# Designing a minibinder against a bacterial cupin domain

The target is a bacterial Cupin 2 conserved barrel domain-containing protein.

Target sequence: MKTATLNDMVKGWFVGNFTPTLLATNDVEVAVKEYLKGDSEGRHYHKIATEITVVVSGRVKMNGLEYSKGDIIVIEPGESTDFEALENTVCTVVKFPGANNDKYLGELNK

Starting binder sequence: SMREYFAFLEKYVDREMKPLEKYAEKVGGGSEEAQQEIERRQQQMEQEVKAMAQRMAQGMSPEERRRFMGRVNKLLQSDQ

Backbone model:
């Protein structure tokens, strides 16, 4: 049995091809992310990975729409998204497949 | 300590990313030149962070340095 805490992880990422990790793999990346009310991330997209976000608690705004506990948001490669925590929020994030250096700011050019 | 150094770098990266995000939002999907400028600015920030990390690591053992630089590399990856 192997154990760790989220506080030991880099930005909540605990499975994937990076350090530290609890399971090194290129197949998937998994995180639990904690946000305070008002935390935000600007427009960005991925070229390789599909990103799945589950709102475990709290309330967020993504691409102009509000989501709350139990909502699941899928962002496809090339699709830009933004993020704002409307209250203290916990999300699970899954990226498939795993991909290093796959975050690009703004909108896909085209 | 190694933990304190990493916490500083993490905070620094978060603070430097905000101006880049605002610039990217301002230019939108823009031209190929705008996208190249965003990437250039992000690479410049990453190079600065790596330089700071290398200076912080000078007093570490080889094993500590490897572990520390691994965390820094993850911090600099494009992820959410």
């Amino acid at each position: 049995m192997k154990t760790a805490t989220l506080n030991d992880m880099v930005k909540g990422w605990f499975v994937g091809n990076f350090t530290p990790t609890l399971l090194a793999t290129n197949d998937v990346e998994v995180a639990v992310k904690e946000y305070l009310k008002g935390d935000s991330e600007g427009r960005h997209y991925h070229k390789i990975a599909t990103e799945i976000t589950v709102v475990v608690s709290g309330r967020v705004k993504m691409n102009g729409l509000e989501y709350s506990k139990g909502d699941i948001i899928v962002i496809e490669p090339g699709e830009s998204t933004d993020f704002e925590a409307l209250e203290n929020t916990v999300c699970t994030v899954v990226k498939f497949p795993g991909a290093n250096n796959d975050k690009y700011l703004g909108e896909l050019n085209k | 300590s190694m933990r304190e150094y990493f916490a500083f770098l993490e905070k620094y990266v978060d603070r430097e990313m905000k101006p880049l995000e605002k610039y990217a939002e301002k230019v939108g999907g823009g031209s190929e030149e705008a996208q190249q400028e965003i990437e250039r600015r992000q690479q410049q920030m990453e190079q600065e962070v790596k330089a700071m990390a290398q200076r912080m690591a000078q007093g570490m053992s080889p094993e500590e340095r490897r572990r520390f630089m691994g965390r820094v590399n993850k911090l600099l990856q494009s992820d959410q």

All structures and binding outcomes described here are computed predictions, not measurements.

## Variant 1

The binder receives three tyrosines: Ala24→Tyr in helix 1, Gly30→Tyr in the following loop and Glu39→Tyr in helix 2. The modelled interface deteriorates sharply, and the starting design stays. Ala24 originally rests against target Leu105, while Gly30 and Glu39 only graze target Asn109 and Tyr104. The rings may be too bulky, but the variant cannot be placed reliably, so no single swap can be blamed.

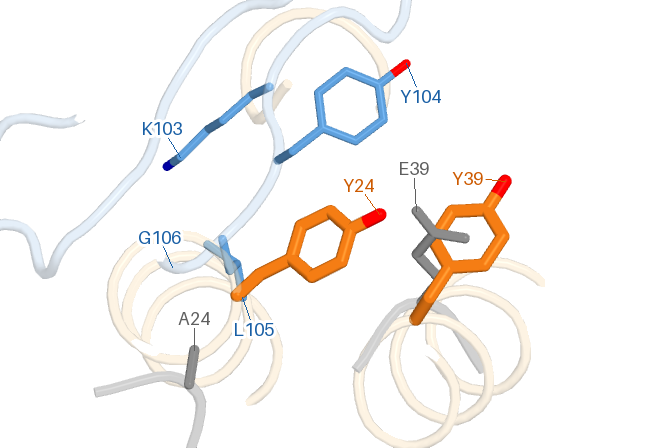
Ala24→Tyr and Glu39→Tyr on the earlier pose near target Tyr104 and Leu105, with old side chains gray, new ones orange and target residues blue. Throughout, dashed lines are the polar contacts of just the one model drawn; the text counts only contacts that most of the models share.

## Variant 2

Glu21→Leu in helix 1 joins Gly30→Leu and, at the C-terminus, Gln80→Leu. The predicted effect is strongly negative, and all three are dropped. Leucine cannot reproduce the hydrogen bond from Glu21 to the backbone of target Gly42, and it also replaces a polar neighbor of target Lys103. Either change could matter, but no dependable binding geometry emerges.

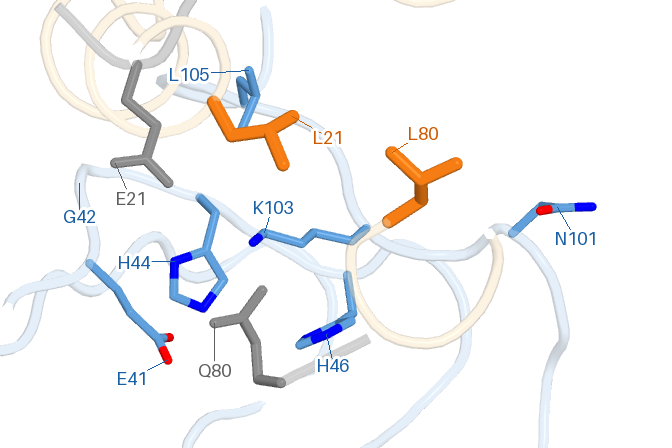
Gln80→Leu and Glu21→Leu on the earlier pose, near target Glu41, Gly42 and Lys103.

## Variant 3

Combining Asp14→Glu in helix 1, Lys74→Tyr in helix 3 and Asp79→Pro in the tail is computed to be highly unfavorable, so none is kept. Originally, Asp14 forms a salt bridge with target Lys11, Lys74 lies across target Val10, Trp13 and Phe18, and Asp79 hydrogen-bonds to that same tryptophan. With all three sites altered and the new placement uncertain, the cause remains open.

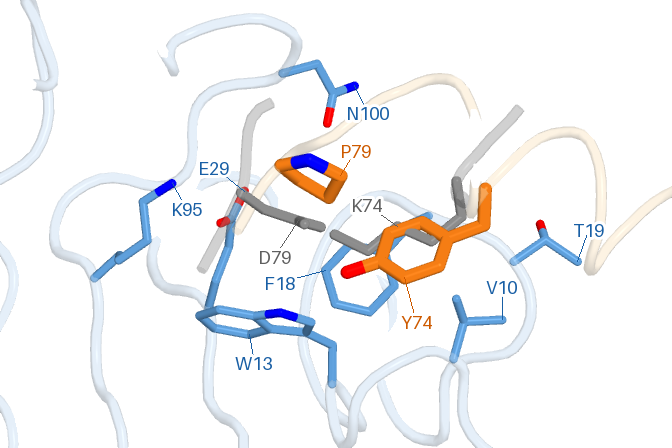
Lys74→Tyr and Asp79→Pro beside target Val10, Trp13 and Phe18.

## Variant 4

Glu32→Gly, in helix 2, has an essentially neutral predicted effect and is not adopted. A marginal contact with target Asn109 disappears, while binder Glu10 settles against target Lys11. The side chain at position 32 appears to contribute little.

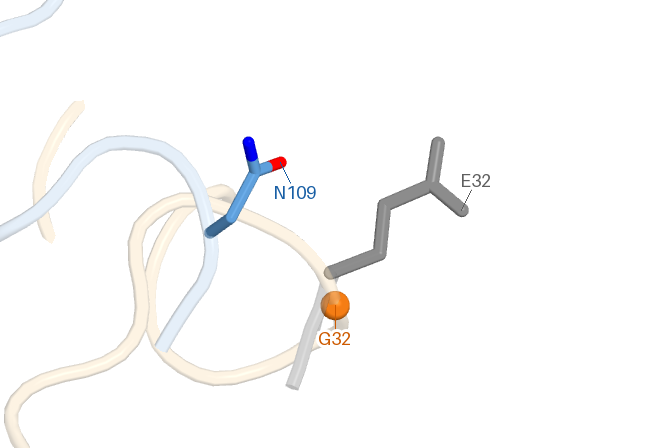
Glu32→Gly near target Asn109.

## Variant 5

With Gly70→Leu and Lys74→Tyr, both in helix 3, the modelled interface deteriorates, and the pair is discarded. Gly70 originally only brushes target Thr19, and the variant's own contacts are uncertain. Both variants containing Tyr74 fare poorly, so lysine's flexible hydrocarbon stem may fit target Val10, Trp13 and Phe18 better than a rigid ring, although neither isolates that swap.

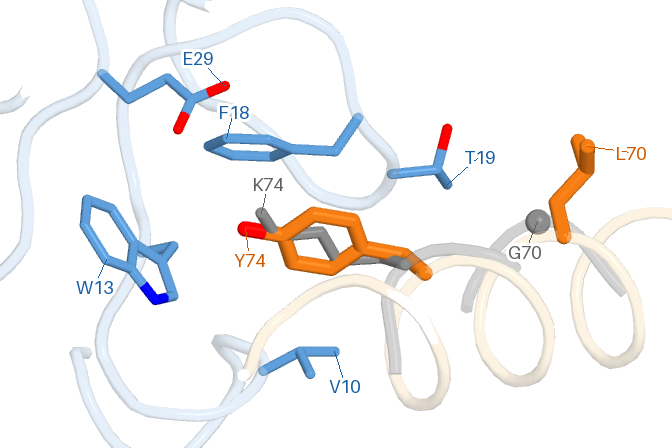
Lys74→Tyr and Gly70→Leu with target Val10, Trp13, Phe18 and Thr19.

## Variant 6

The tail swap Asp79→Gly is computed to be favorable, giving a new best design so far. Position 79 surrenders its hydrogen bond and packing with target Trp13 and now just skims target Lys103. Meanwhile, the backbone of binder Ser78 gains a hydrogen bond to that lysine. Glycine's conformational freedom plausibly lets the tail settle better, outweighing the lost contacts.

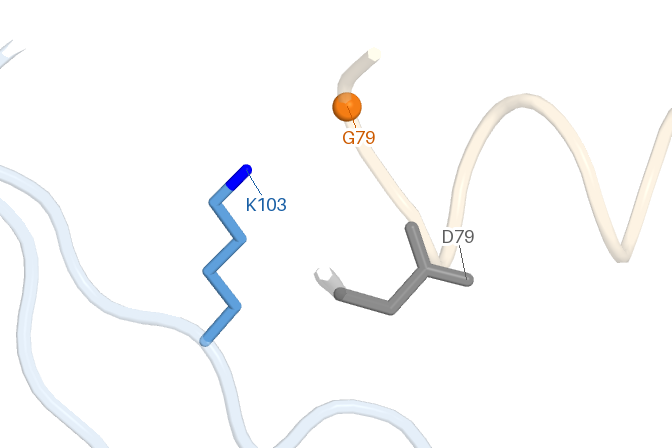
Asp79→Gly near target Lys103, with the old binder laid onto the new pose.

## Variant 7

Arg71→Met in helix 3 accompanies Gln80→Thr. The modelled interface improves, and both swaps are carried forward. Met71 loses arginine's hydrogen bond to the backbone of target Asp8, but stays against target Val10 and Pro20 and adds a backbone-to-backbone bond with target Thr19. Thr80 remains beside target Glu41 and gains a hydrogen bond to target Lys103. The benefit could come from methionine matching its nonpolar neighbors, from the tail, or from both.

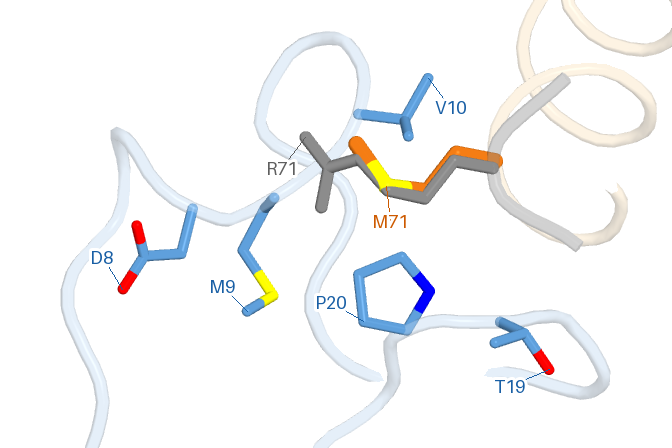
Arg71→Met among target Asp8, Val10, Thr19 and Pro20.

## Variant 8

For Phe6→Leu and Ala24→Gln in helix 1, with Arg67→Ala in helix 3, the predicted effect is strongly negative, and none is retained. Leu6 scarcely reaches target Val10, where phenylalanine made firm contact. Position 24 shifts from target Leu105 to Gly106, and position 67 loses its light contacts. Binder Glu25 and Gly30 also release target Arg43 and Asn109, suggesting a widespread loosening.

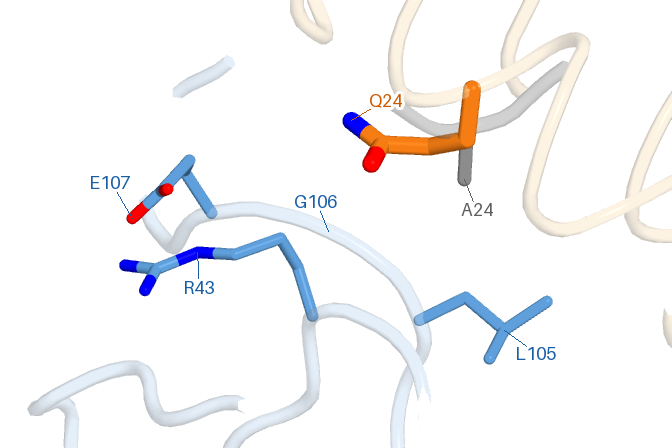
Ala24→Gln beside target Arg43, Leu105 and Gly106.

## Variant 9

Gly30→Ser, the reversal Met71→Arg and the tail swap Ser78→Ala leave the modelled interface about as good as before, and the best design so far stands. Ser30 loses the loop's backbone hydrogen bond to target Asn109, and Arg71 trades the bond with target Thr19 for one with Asp8. Ala78 keeps the bond to target Lys103, which uses the binder's backbone and needs no hydroxyl.

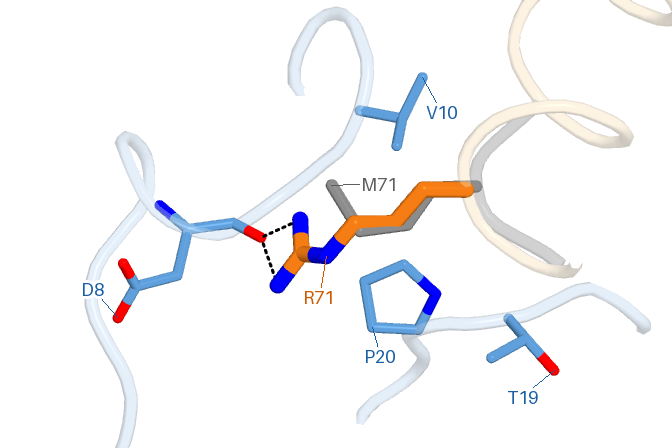
Met71→Arg with target Asp8, Val10, Thr19 and Pro20.

## Variant 10

Ala24→Asn with Ser78→Asp is computed to be very unfavorable and is set aside. The binder has no trustworthy placement, so only the old contacts offer clues. Polar asparagine may suit target Leu105 less well than alanine does, or a new charge may disturb the tail where it bonds to target Lys103.

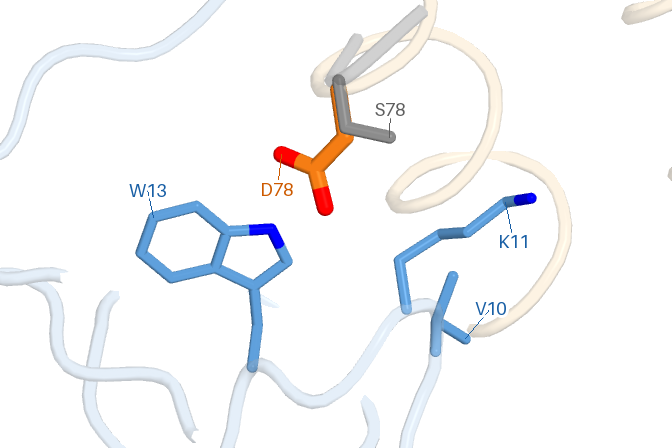
Ser78→Asp on the earlier pose, near target Val10, Lys11 and Trp13.

## Variant 11

Glu21→Asp shortens a helix 1 side chain by one carbon. The predicted effect is roughly neutral, so glutamate stays. Asp21 still touches target Gly42 but no longer hydrogen-bonds to it. Bonds from binder Lys18 to the backbone of target Ser40, and from binder Gly30 to target Asn109, also vanish. These polar contacts therefore seem dispensable.

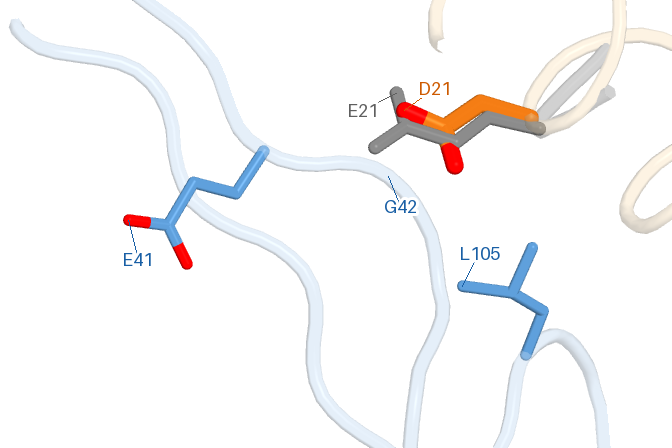
Glu21→Asp beside target Glu41, Gly42 and Leu105.

## Variant 12

Gly29→Ser, in the loop after helix 1, is paired with Gln77→Asn in helix 3. The modelled interface deteriorates greatly, and neither is kept. Gly29 lightly touches target Glu107 and Asn109 beforehand, whereas Gln77 nestles against target Asn100 and Asn101. A shorter amide might fail to reach them, but the new arrangement is too uncertain to tell.

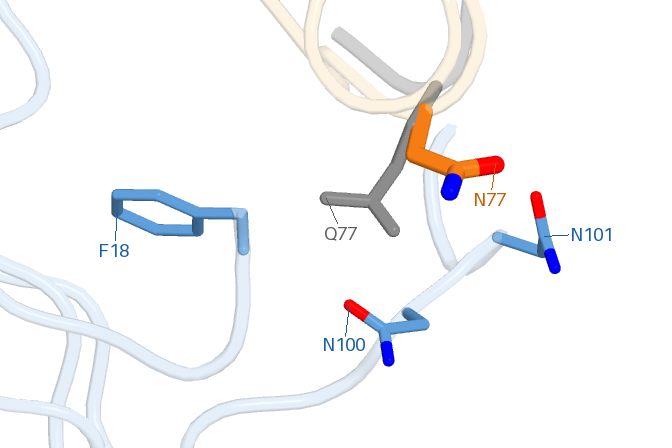
Gln77→Asn on the earlier pose, with target Phe18, Asn100 and Asn101.

## Variant 13

Phe6→Tyr, Glu21→Phe and Gly29→Ser together have a positive predicted effect, and all enter the best design so far. Tyr6 preserves the contact with target Val10, and Ser29 settles against target Glu107. Phe21 gives up a hydrogen bond but spreads across target Glu41, Gly42, Arg43 and Leu105.

Elsewhere, binder Glu10 loses its salt bridge to target Lys11, and binder Lys18 its hydrogen bonds to target Ser40. Broad aromatic packing may more than repay these losses, although the share due to Phe21 is not isolated.

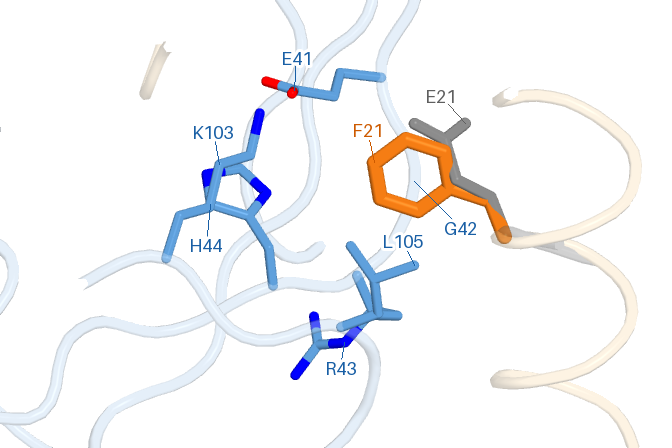
Glu21→Phe among target Glu41, Gly42, Arg43 and Leu105.

## Variant 14

After Glu39→Ile in helix 2 and Gly79→Ala in the tail, the modelled interface deteriorates markedly, and both are rejected. Unlike the glutamate, Ile39 makes steady contact with target Lys103 and Leu105, while Ala79 loses glycine's slight touch on that lysine. The binder also sits differently, so the added hydrophobic contact may come at the expense of the overall fit.

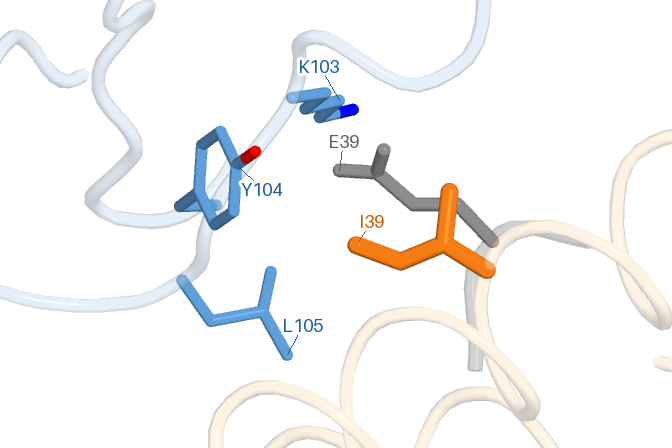
Glu39→Ile near target Lys103, Tyr104 and Leu105, with the old binder laid onto the new pose.

## Variant 15

Ser78→Ala, now alone, is computed to be strongly unfavorable, and serine stays. Ser78 bonds through its backbone to target Lys103, whereas the alanine variant finds no reliable position. Alanine preserves that bond in variant 9, so the contacts do not explain this result. Tolerance of the swap apparently depends on the rest of the sequence.

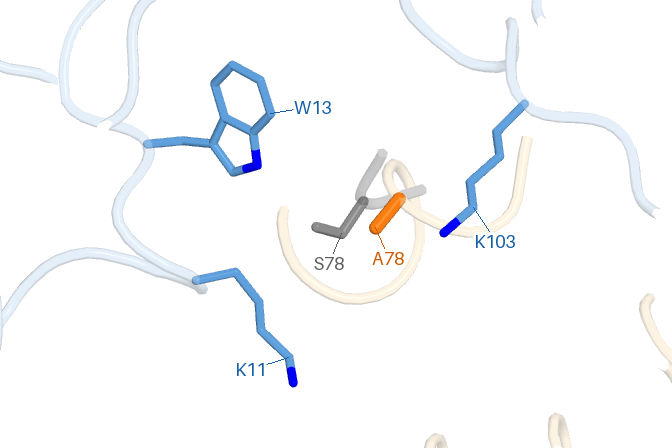
Ser78→Ala on the earlier pose, near target Lys11, Trp13 and Lys103.

## Variant 16

The loop swap Ser29→Tyr comes with Ser78→Asp and Thr80→Lys in the tail. The predicted effect is negative, and none is carried forward. Tyr29 still meets target Glu107, Asp78 retains the backbone bond to target Lys103 and reaches Trp13, and Lys80 leans on target Glu41. Little is lost beyond threonine's faint contacts with target Lys33 and Lys103, leaving no clear structural explanation.

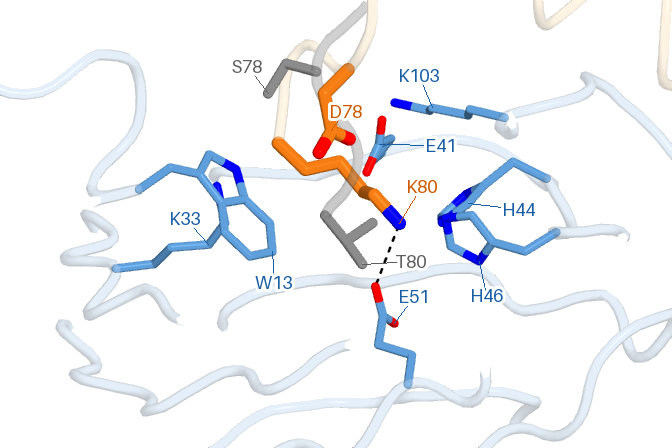
Thr80→Lys and Ser78→Asp with target Trp13, Lys33, Glu41 and Lys103.

## Variant 17

With Gln77→Asn alone, the modelled interface deteriorates severely, so glutamine is retained. The variant cannot be positioned with confidence. Because the amide is preserved, glutamine's extra carbon probably supplies the reach to target Asn100 and Asn101. This swap could also account for variant 12, whose other change, Gly29→Ser, is tolerated in variant 13.

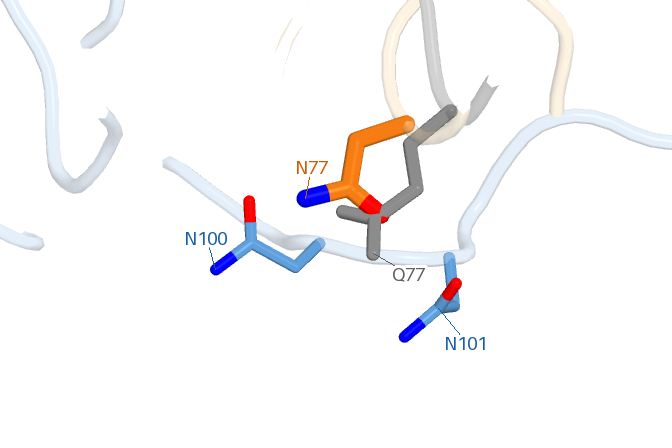
Gln77→Asn on the earlier pose, beside target Asn100 and Asn101.

## Variant 18

Tyr6→Trp in helix 1, Gln42→Met in helix 2 and Thr80→Lys are computed to be highly unfavorable together and are dropped. Trp6 loses target Val10, Met42 loses a glancing contact with target Leu105, and binder Ser29 leaves target Glu107. Lys80 gains a backbone hydrogen bond to target Tyr35 and a salt bridge with target Glu51, but these apparently cannot offset the lost packing.

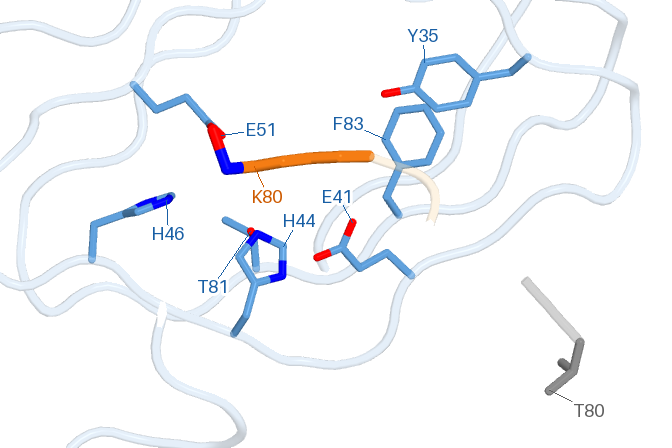
Thr80→Lys near target Tyr35, Glu41 and Glu51, with the old binder laid onto the new pose.

## Variant 19

Glu10→Arg reverses a charge in helix 1. The predicted effect is strongly negative, and the swap is discarded. Glu10 lies against target Lys11, whereas Arg10 bonds to the backbone of target Gly38 and forms a salt bridge with target Asp39. Binder Ser29 also loses target Glu107. Repulsion from the lysine and attraction to the aspartate may draw the binder out of position.

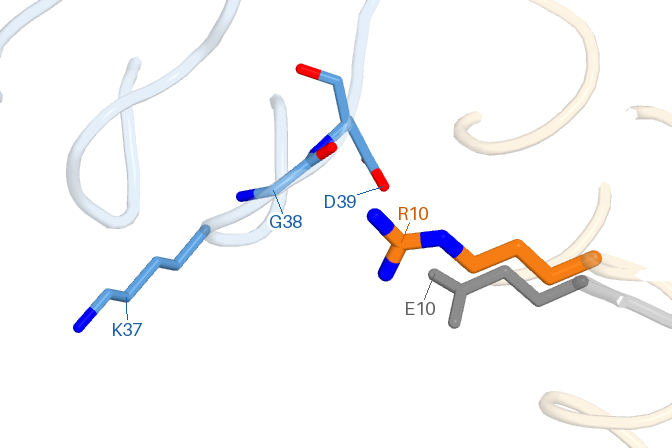
Glu10→Arg near target Lys37, Gly38 and Asp39, with the old binder laid onto the new pose.

## The final design

The best design overall is variant 13, which carries Phe6→Tyr, Glu21→Phe, Gly29→Ser, Arg71→Met, Asp79→Gly and Gln80→Thr. Its interface is modelled with confidence and is predicted to be far better than that of the starting design.

Final binder sequence: SMREYYAFLEKYVDREMKPLFKYAEKVGSGSEEAQQEIERRQQQMEQEVKAMAQRMAQGMSPEERRRFMGMVNKLLQSGT

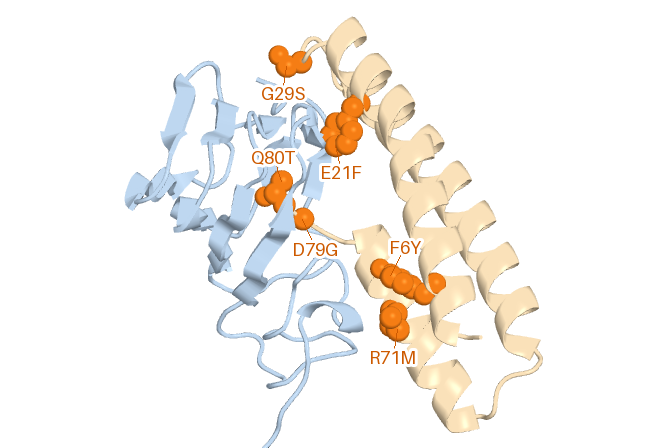
The final complex, with the target pale blue, the binder pale orange and side chains that differ from the start as orange spheres.

## What this target wants from a binder

The predictions favor covering two nonpolar patches. Target Leu105 is surrounded by binder Met17, Phe21, Ala24 and Ile38. An aromatic ring appears to suit position 21, while every variant enlarging Ala24 fares badly, though always alongside other swaps. Target Val10 is covered by binder Tyr6, Met71 and Lys74, with the lysine extending over target Trp13 and Phe18. Phenylalanine or tyrosine at position 6 holds this contact, and long, flexible side chains fit at 71 and 74.

Around these patches, the predictions favor complementary charges: acidic binder residues at 10 and 14 beside target Lys11, and binder Arg3 opposite target Asp8. Near the binder's C-terminus, they prefer glutamine at 77, serine at 78 and glycine at 79, each supported by a single-swap comparison.

The clearest changes to avoid are arginine at 10, a shorter amide at 77 and, in the final sequence, alanine at 78. New salt bridges are no guarantee of progress, and the predictions favor designs that extend their packing while holding on to both nonpolar patches.